Student: The binder covers a patch of strands, loops and helix edges on dTDP-4-amino-4,6-dideoxy-D-galactose acyltransferase from Paenibacillus.

The target sequence is: MLRLLHWDSIFFAMNMAEVSTTSPVTSSYFQHVIEKNQLDFIQALCKIDDITTIHFLENENFHLADTKVTFETRIDTNAQNKSSLVLATEHDFPVLQNMMTGLFKDSRYSCYPHIFNFEKVDELYKLWVKKSITGAFDDYCLVIKLNGEIIGFVTIKENLINRKARIGLLGIDLKHQNNGMGTKLLTELKVFLESRPIEQLVVSTQGRNYNALNLYIKCGYRIQKMESWYYWTRVLINARS

The starting minibinder, 75 residues long, is: MKELSPQELKAYARIIAKTLVAEELGLDDDEEIPHDMSELYEQVLKVVKKDGSYDYEKLKEMVKEWIKENMPGRI

A model of the two together, with the target as the first chain:
Amino acid sequence: MLRLLHWDSIFFAMNMAEVSTTSPVTSSYFQHVIEKNQLDFIQALCKIDDITTIHFLENENFHLADTKVTFETRIDTNAQNKSSLVLATEHDFPVLQNMMTGLFKDSRYSCYPHIFNFEKVDELYKLWVKKSITGAFDDYCLVIKLNGEIIGFVTIKENLINRKARIGLLGIDLKHQNNGMGTKLLTELKVFLESRPIEQLVVSTQGRNYNALNLYIKCGYRIQKMESWYYWTRVLINARS
Amino acid sequence: MKELSPQELKAYARIIAKTLVAEELGLDDDEEIPHDMSELYEQVLKVVKKDGSYDYEKLKEMVKEWIKENMPGRI
Repeated sequence: MLRLLHWDSIFFAMNMAEVSTTSPVTSSYFQHVIEKNQLDFIQALCKIDDITTIHFLENENFHLADTKVTFETRIDTNAQNKSSLVLATEHDFPVLQNMMTGLFKDSRYSCYPHIFNFEKVDELYKLWVKKSITGAFDDYCLVIKLNGEIIGFVTIKENLINRKARIGLLGIDLKHQNNGMGTKLLTELKVFLESRPIEQLVVSTQGRNYNALNLYIKCGYRIQKMESWYYWTRVLINARS
Repeated sequence: MKELSPQELKAYARIIAKTLVAEELGLDDDEEIPHDMSELYEQVLKVVKKDGSYDYEKLKEMVKEWIKENMPGRI
């Protein structure tokens, strides 16, 4: 099944879809949907061990674009501790917006500039944080401060039924990176969540983002799953290799 | 203490409302609720205690009534 990405299509000014399931999808159905909707781009995310889906995508001229690594950690309830993280407000957004320019250079979008305009990719992530401050996308945004200045942020989505939280975006100001601030942010986030009805924290990053991978490993997170992004484009991606 | 700030209570009320609406509509974690929920957030905020605790059954019924009024035919 192909699902149209209406918001993304308007945002990136191309006809975008994603693969929601390959079973029981045929090649002729797939080509029909591509032509009917005049698709320019299709994304697919599948587990690295889903060989049947991978072979189908390869046969349909999808190309491996990125690896998504999902980490998990446990949160132990402890209402006695108080985190130094504070909720961002709309008044904080101008500082966050300036900090975010070029911050996500290893994203699955930023590494394909012949498909995704760099300024639009920056705008995408800024909009993610903006919406999350008011709960319109993720549920809230927390900030970490150094000497009264915001130096980093994290967006969180909670599911109170499953008792799970998911990091959406995590960022440290470029001038404070490799200075222990990512570790500090994650430590304070766990303290924040210990007072919430949350027992599991999950985060994903791209396999090319070695700094993020190493940060989560260092902080004691475990790999939960690994997935691959596959892209189909009307213009072949390999024209840039 | 375990008392939430006013800002935290507002955020928590939104999370509770989103969770209960998603549960009633059978939505997955990544699905958006296609409706303005501002009125529901305010209603939920009025009944959530300062420590973030709430009467689950009361809120579940409040959410069901809100869905019937604002999203008819969805449940």

How do they meet?

Tutor: The binder's first helix lies across the target's D139, Y140 and E158 to I161, and the following loop reaches the target's K157. All structures and outcomes here are computed, not measured.

Student: What does E8V do in the first helix?

Tutor: E8 rests against the target's L87. With valine, predicted binding is reduced, so the start remains the running best. The variant has no reliable placement, leaving the cause unclear.

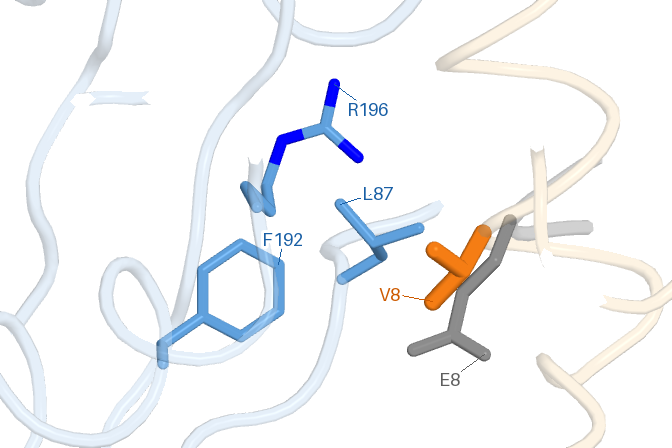
E8V beside target L87, F192 and R196, with the old side chain gray, the new one orange and target residues blue. In every panel, a dashed line is a polar contact in that particular model; the discussion ignores those that don't recur across predictions.

Student: And T19N, further along that helix?

Tutor: T19 touches the target's L160 and I161. The variant is predicted to bind far better and becomes the running best. N19 hydrogen-bonds to the target backbone at E158 and L160 while contacting N159 and I161. Its amide can both donate and accept hydrogen bonds, which probably suits this exposed backbone.

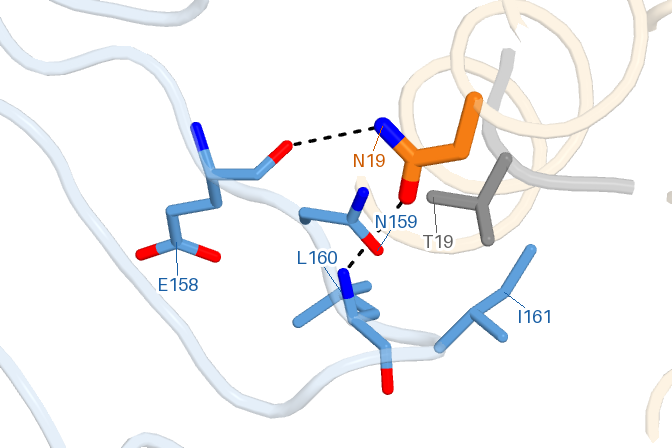
T19N with target E158, N159, L160 and I161.

Student: How about E31F+E32K, in the loop?

Tutor: E31 forms a salt bridge with the target's R3, while E32 pairs with its K131 and touches F137. The step is computed to be strongly unfavorable. F31 makes a backbone hydrogen bond to target K157, but K32 finds no lasting partner. Losing the charge pairs may be responsible, though neither edit is isolated.

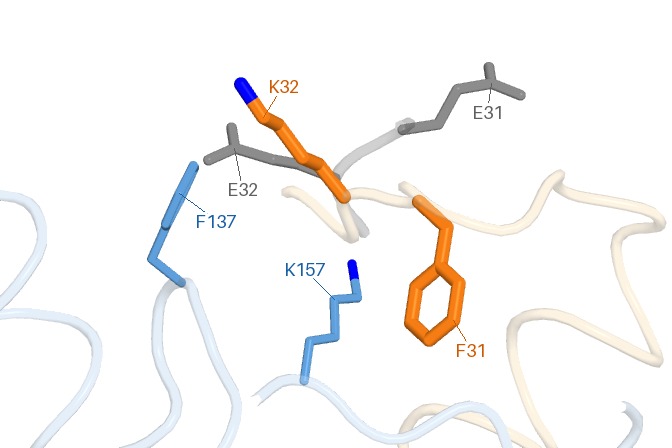
E31F+E32K near target F137 and K157, with the old binder overlaid on the new pose.

Student: What happens with K18N+D29Y?

Tutor: K18, in the first helix, hydrogen-bonds to the target backbone at G135 and F137 and forms a salt bridge with D139. The backbone of binder loop residue D29 bonds to target K157 and R166. Predicted binding is greatly reduced. N18 hydrogen-bonds to target G135 and D139, and Y29 leans on N159. Neutral asparagine cannot keep the salt bridge, plausibly part of the cost.

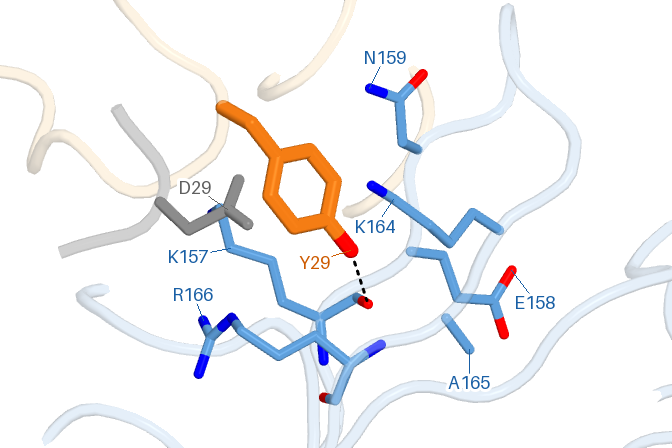
D29Y among target K157, N159, K164 and R166.

Student: And D29Q+Y56V?

Tutor: D29 has those same backbone bonds, and Y56, in the third helix, touches target I161. This pair underperforms the running best in silico. Q29 keeps the bond to target K157 but not R166, and the smaller V56 makes no consistent contact. Either loss could matter.

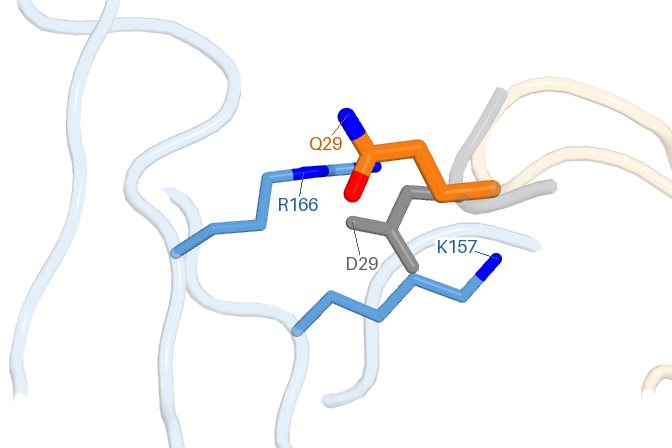
D29Q with target K157 and R166.

Student: What about N19R+D30A?

Tutor: N19 holds the target backbone at E158 and L160, and D30, in the binder's loop, pairs with target R166. The step is predicted to be severely damaging. No dependable pose emerges. Arginine may be too long for asparagine's bonding geometry, and alanine cannot form a salt bridge.

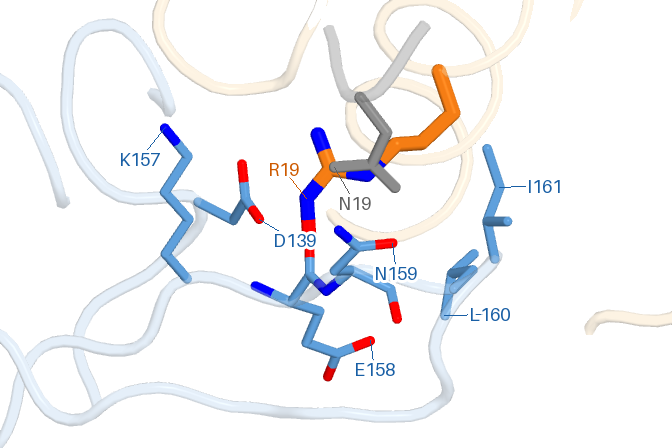
N19R near target D139 and K157 to I161.

Student: How does K18H fare alone?

Tutor: K18 ties the helix to target G135, F137 and D139. The histidine variant is predicted to bind far worse. H18 has no persistent contact, and the binder's D29 loses its bond to target K157. The site seems to need lysine's reach and positive charge, whereas histidine is shorter and mostly neutral.

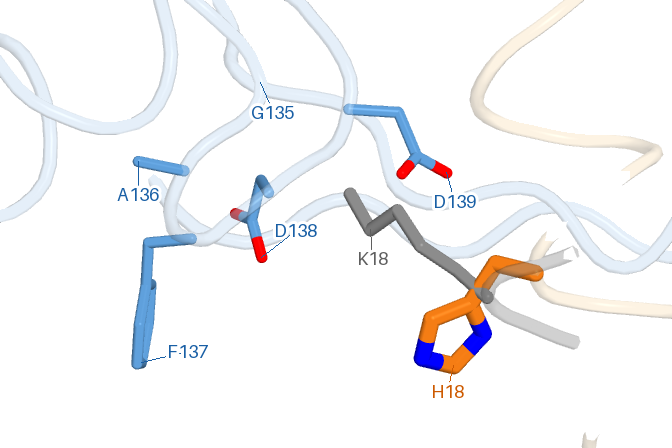
K18H beside target G135 to D139.

Student: And Y12L+K18V?

Tutor: Y12, in the first helix, lies against target L160, R196 and P197, and K18 has the polar contacts just described. The combination is computed to be highly unfavorable. The binder cannot be placed with confidence. Removing lysine again is a likely contributor, though leucine's share is unknown.

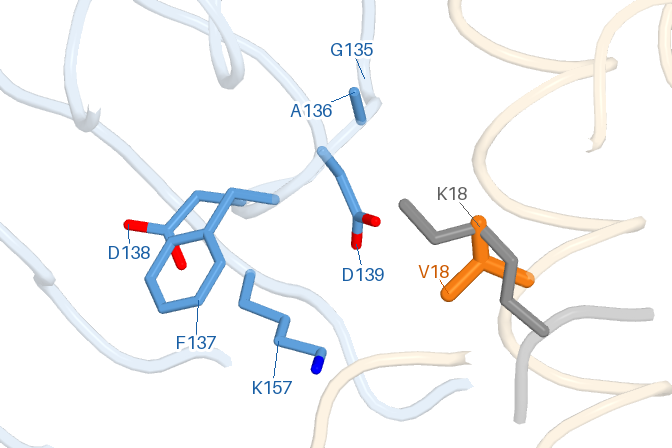
K18V with target G135 to D139 and K157.

Student: What comes of I15Y+K18E?

Tutor: I15, midway along the first helix, nestles against target D139, E158 and L160, while K18 pairs with that same D139. Predicted binding is sharply reduced, and the pose is uncertain. Glutamate could repel target D139, and tyrosine may crowd the space isoleucine fills.

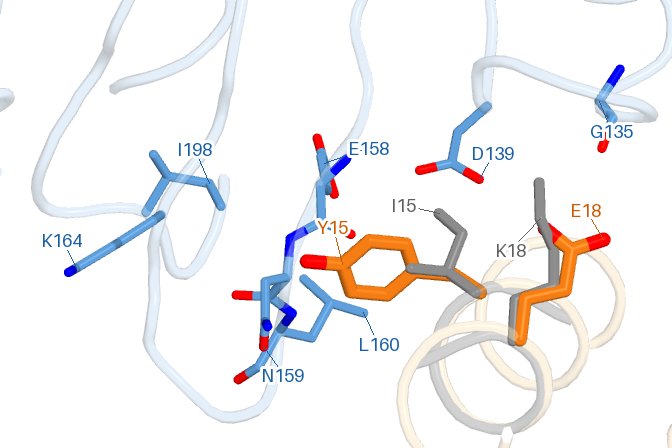
I15Y+K18E, overlaid on the earlier pose, near target G135, D139, E158 and L160.

Student: What about K2R+I16V?

Tutor: K2, in the binder's opening loop, has no stable contact in the running best, and I16, in the first helix, touches target L160. The pair outperforms that design in silico, so both edits are carried forward. R2 grazes target A79, K82 and S195, and V16 only brushes L160. Such faint contacts do not explain the gain.

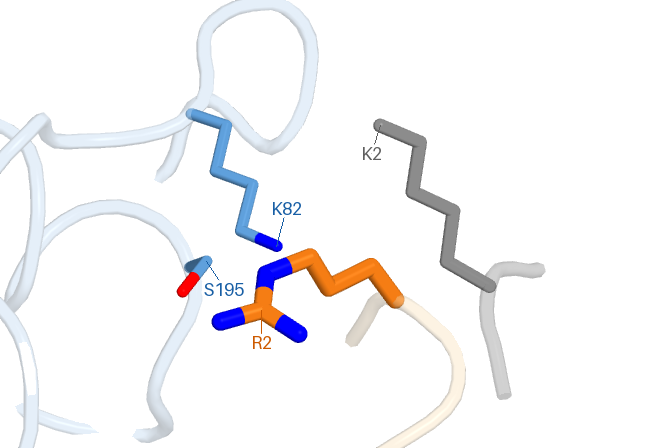
K2R near target K82 and S195, with the old binder overlaid on the new pose.

Student: And Y12L+I15F?

Tutor: Y12 now contacts target L160 and P197, and I15 sits among target D139, Y140, E158 and L160. This variant is predicted to bind much worse, with no trustworthy pose. A ring at position 15 may be too bulky, although both aromatic replacements come with a second edit.

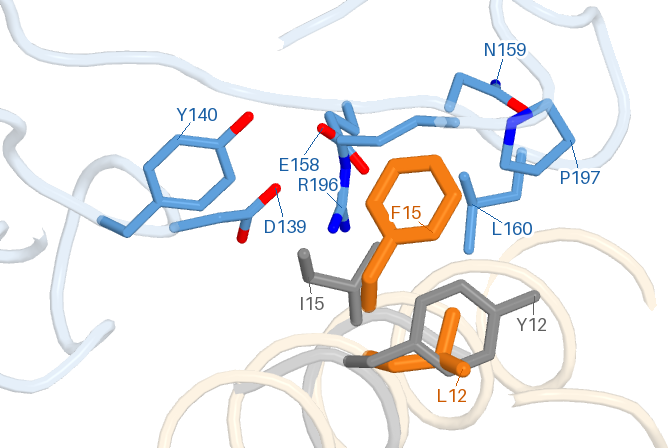
Y12L+I15F, overlaid on the earlier pose, near target D139, Y140, L160 and P197.

Student: How does Y12I+L20I compare?

Tutor: Y12 rests on target L160 and P197, while L20, also in the first helix, skims target I161. The step is computed to be unfavorable. I12 makes no sustained contact, and I20 still skims target I161. The binder shifts, gaining bonds to target F137 and R166 but losing contact with L87 and a bond to T134. The ring at position 12 may help seat the helix.

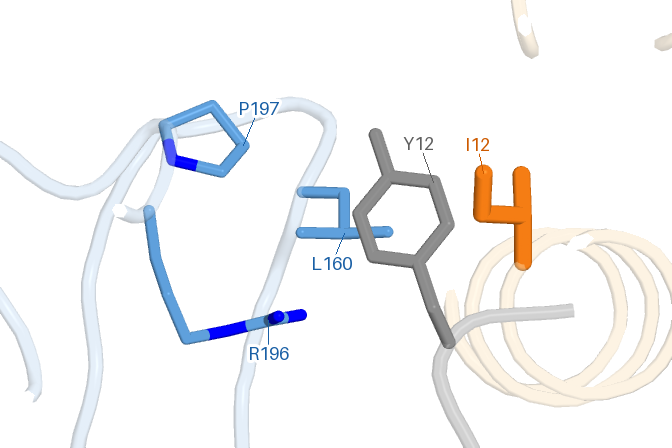
Y12I with target L160, R196 and P197.

Student: And Y12H+A22S?

Tutor: Y12 has those same contacts, and A22, in the first helix, has no regular target partner. Predicted binding is improved, making this the running best. H12 hydrogen-bonds to target R196, while S22 stays unengaged. A ring offering that bond is a plausible reason, but serine's contribution cannot be separated.

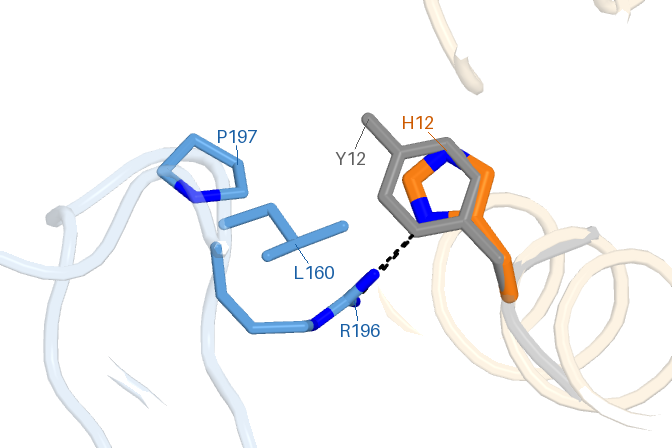
Y12H with target L160, R196 and P197.

Student: What does E8I do?

Tutor: E8 still touches target L87. The edit is predicted to be tolerated, with no clear gain, and is not kept. I8 lightly contacts target L87, F192 and R196, and the binder's H12 settles against R196 too. Glutamate thus appears dispensable here, and the contacts do not say why valine fares differently in the starting design.

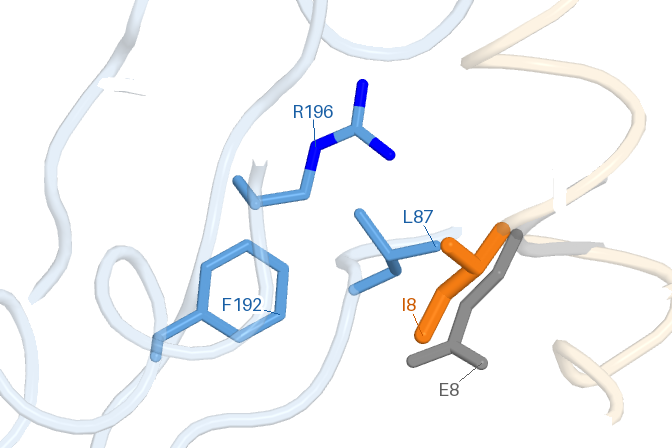
E8I beside target L87, F192 and R196.

Student: And M62I+K68R, in the third helix?

Tutor: Neither original residue steadily engages the target. Predicted binding is essentially unchanged, and the running best stands. The replacements do not engage it either, which probably explains the indifference.

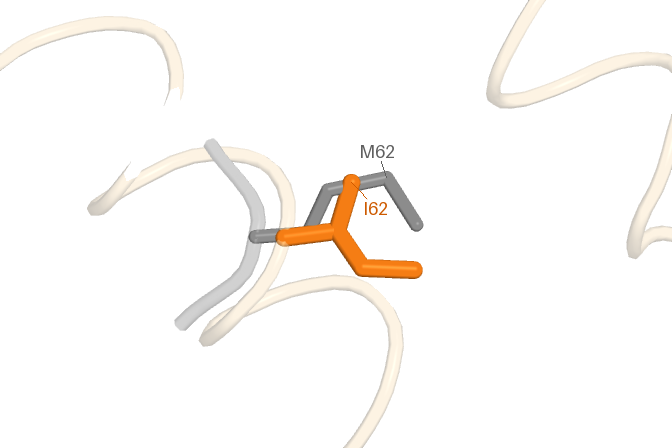
M62I, with no target residue near enough to draw.

Student: What about A11V+L20Y?

Tutor: Both sit in the first helix, where A11 has no lasting contact and L20 grazes target I161. The variant is predicted to bind about as well, so neither edit is kept. V11 meets target Y140, Y20 lies against I161, and the binder's R14 gains contact with target G135. Extra contact apparently need not bring a benefit.

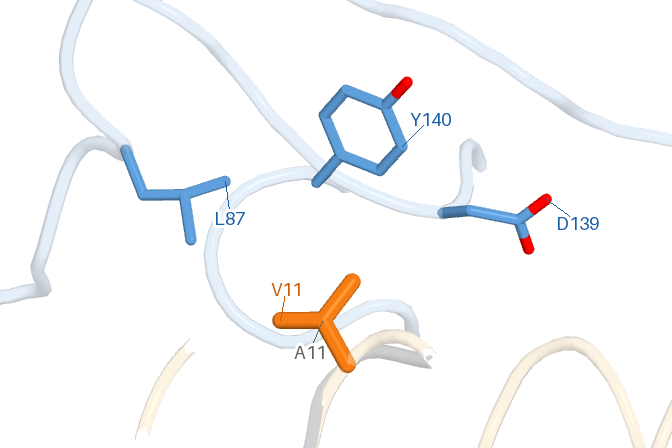
A11V near target L87, D139 and Y140.

Student: Which design is best overall?

Tutor: The one carrying K2R+Y12H+I16V+T19N+A22S. It is predicted to bind far better than the start, with a confidently modelled interface.

Its sequence is: MRELSPQELKAHARIVAKNLVSEELGLDDDEEIPHDMSELYEQVLKVVKKDGSYDYEKLKEMVKEWIKENMPGRI

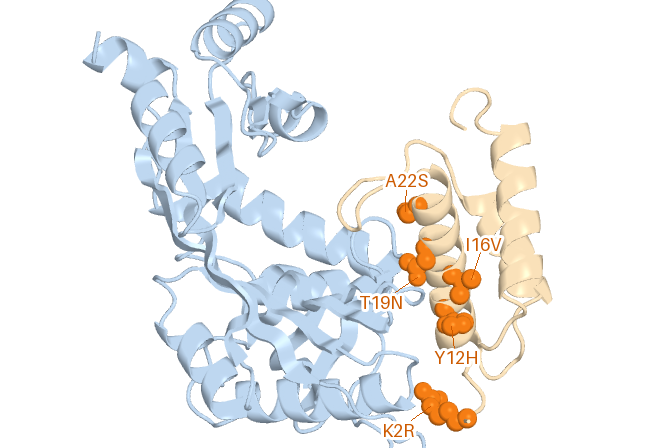
The final complex, with the target pale blue, the binder pale orange and side chains that differ from the start as orange spheres.

Student: So what does this target want from a binder?

Tutor: The predictions favor a helix that satisfies exposed target backbone. The clearest evidence, from single edits, supports asparagine at binder position 19, bonding to target E158 and L160, and lysine at 18, reaching target G135 and D139.

Combined edits suggest, less firmly, isoleucine at 15 against target Y140 and L160, histidine at 12 facing target R196, and an acidic loop at 29 to 32 beside the target's basic residues, including K157 and R166. The binder's Q7 and E8 cover target L87, its R14 bonds to the backbone of target T134 and D139, and its E23 touches target I161.

The predictions disfavor replacing K18 and, with the same caution about combined edits, arginine at 19, aromatic rings at 15, aliphatic side chains at 12 and removing the loop's negative charges. Added hydrophobic bulk at 8, 11 or 20 brings no computed advantage.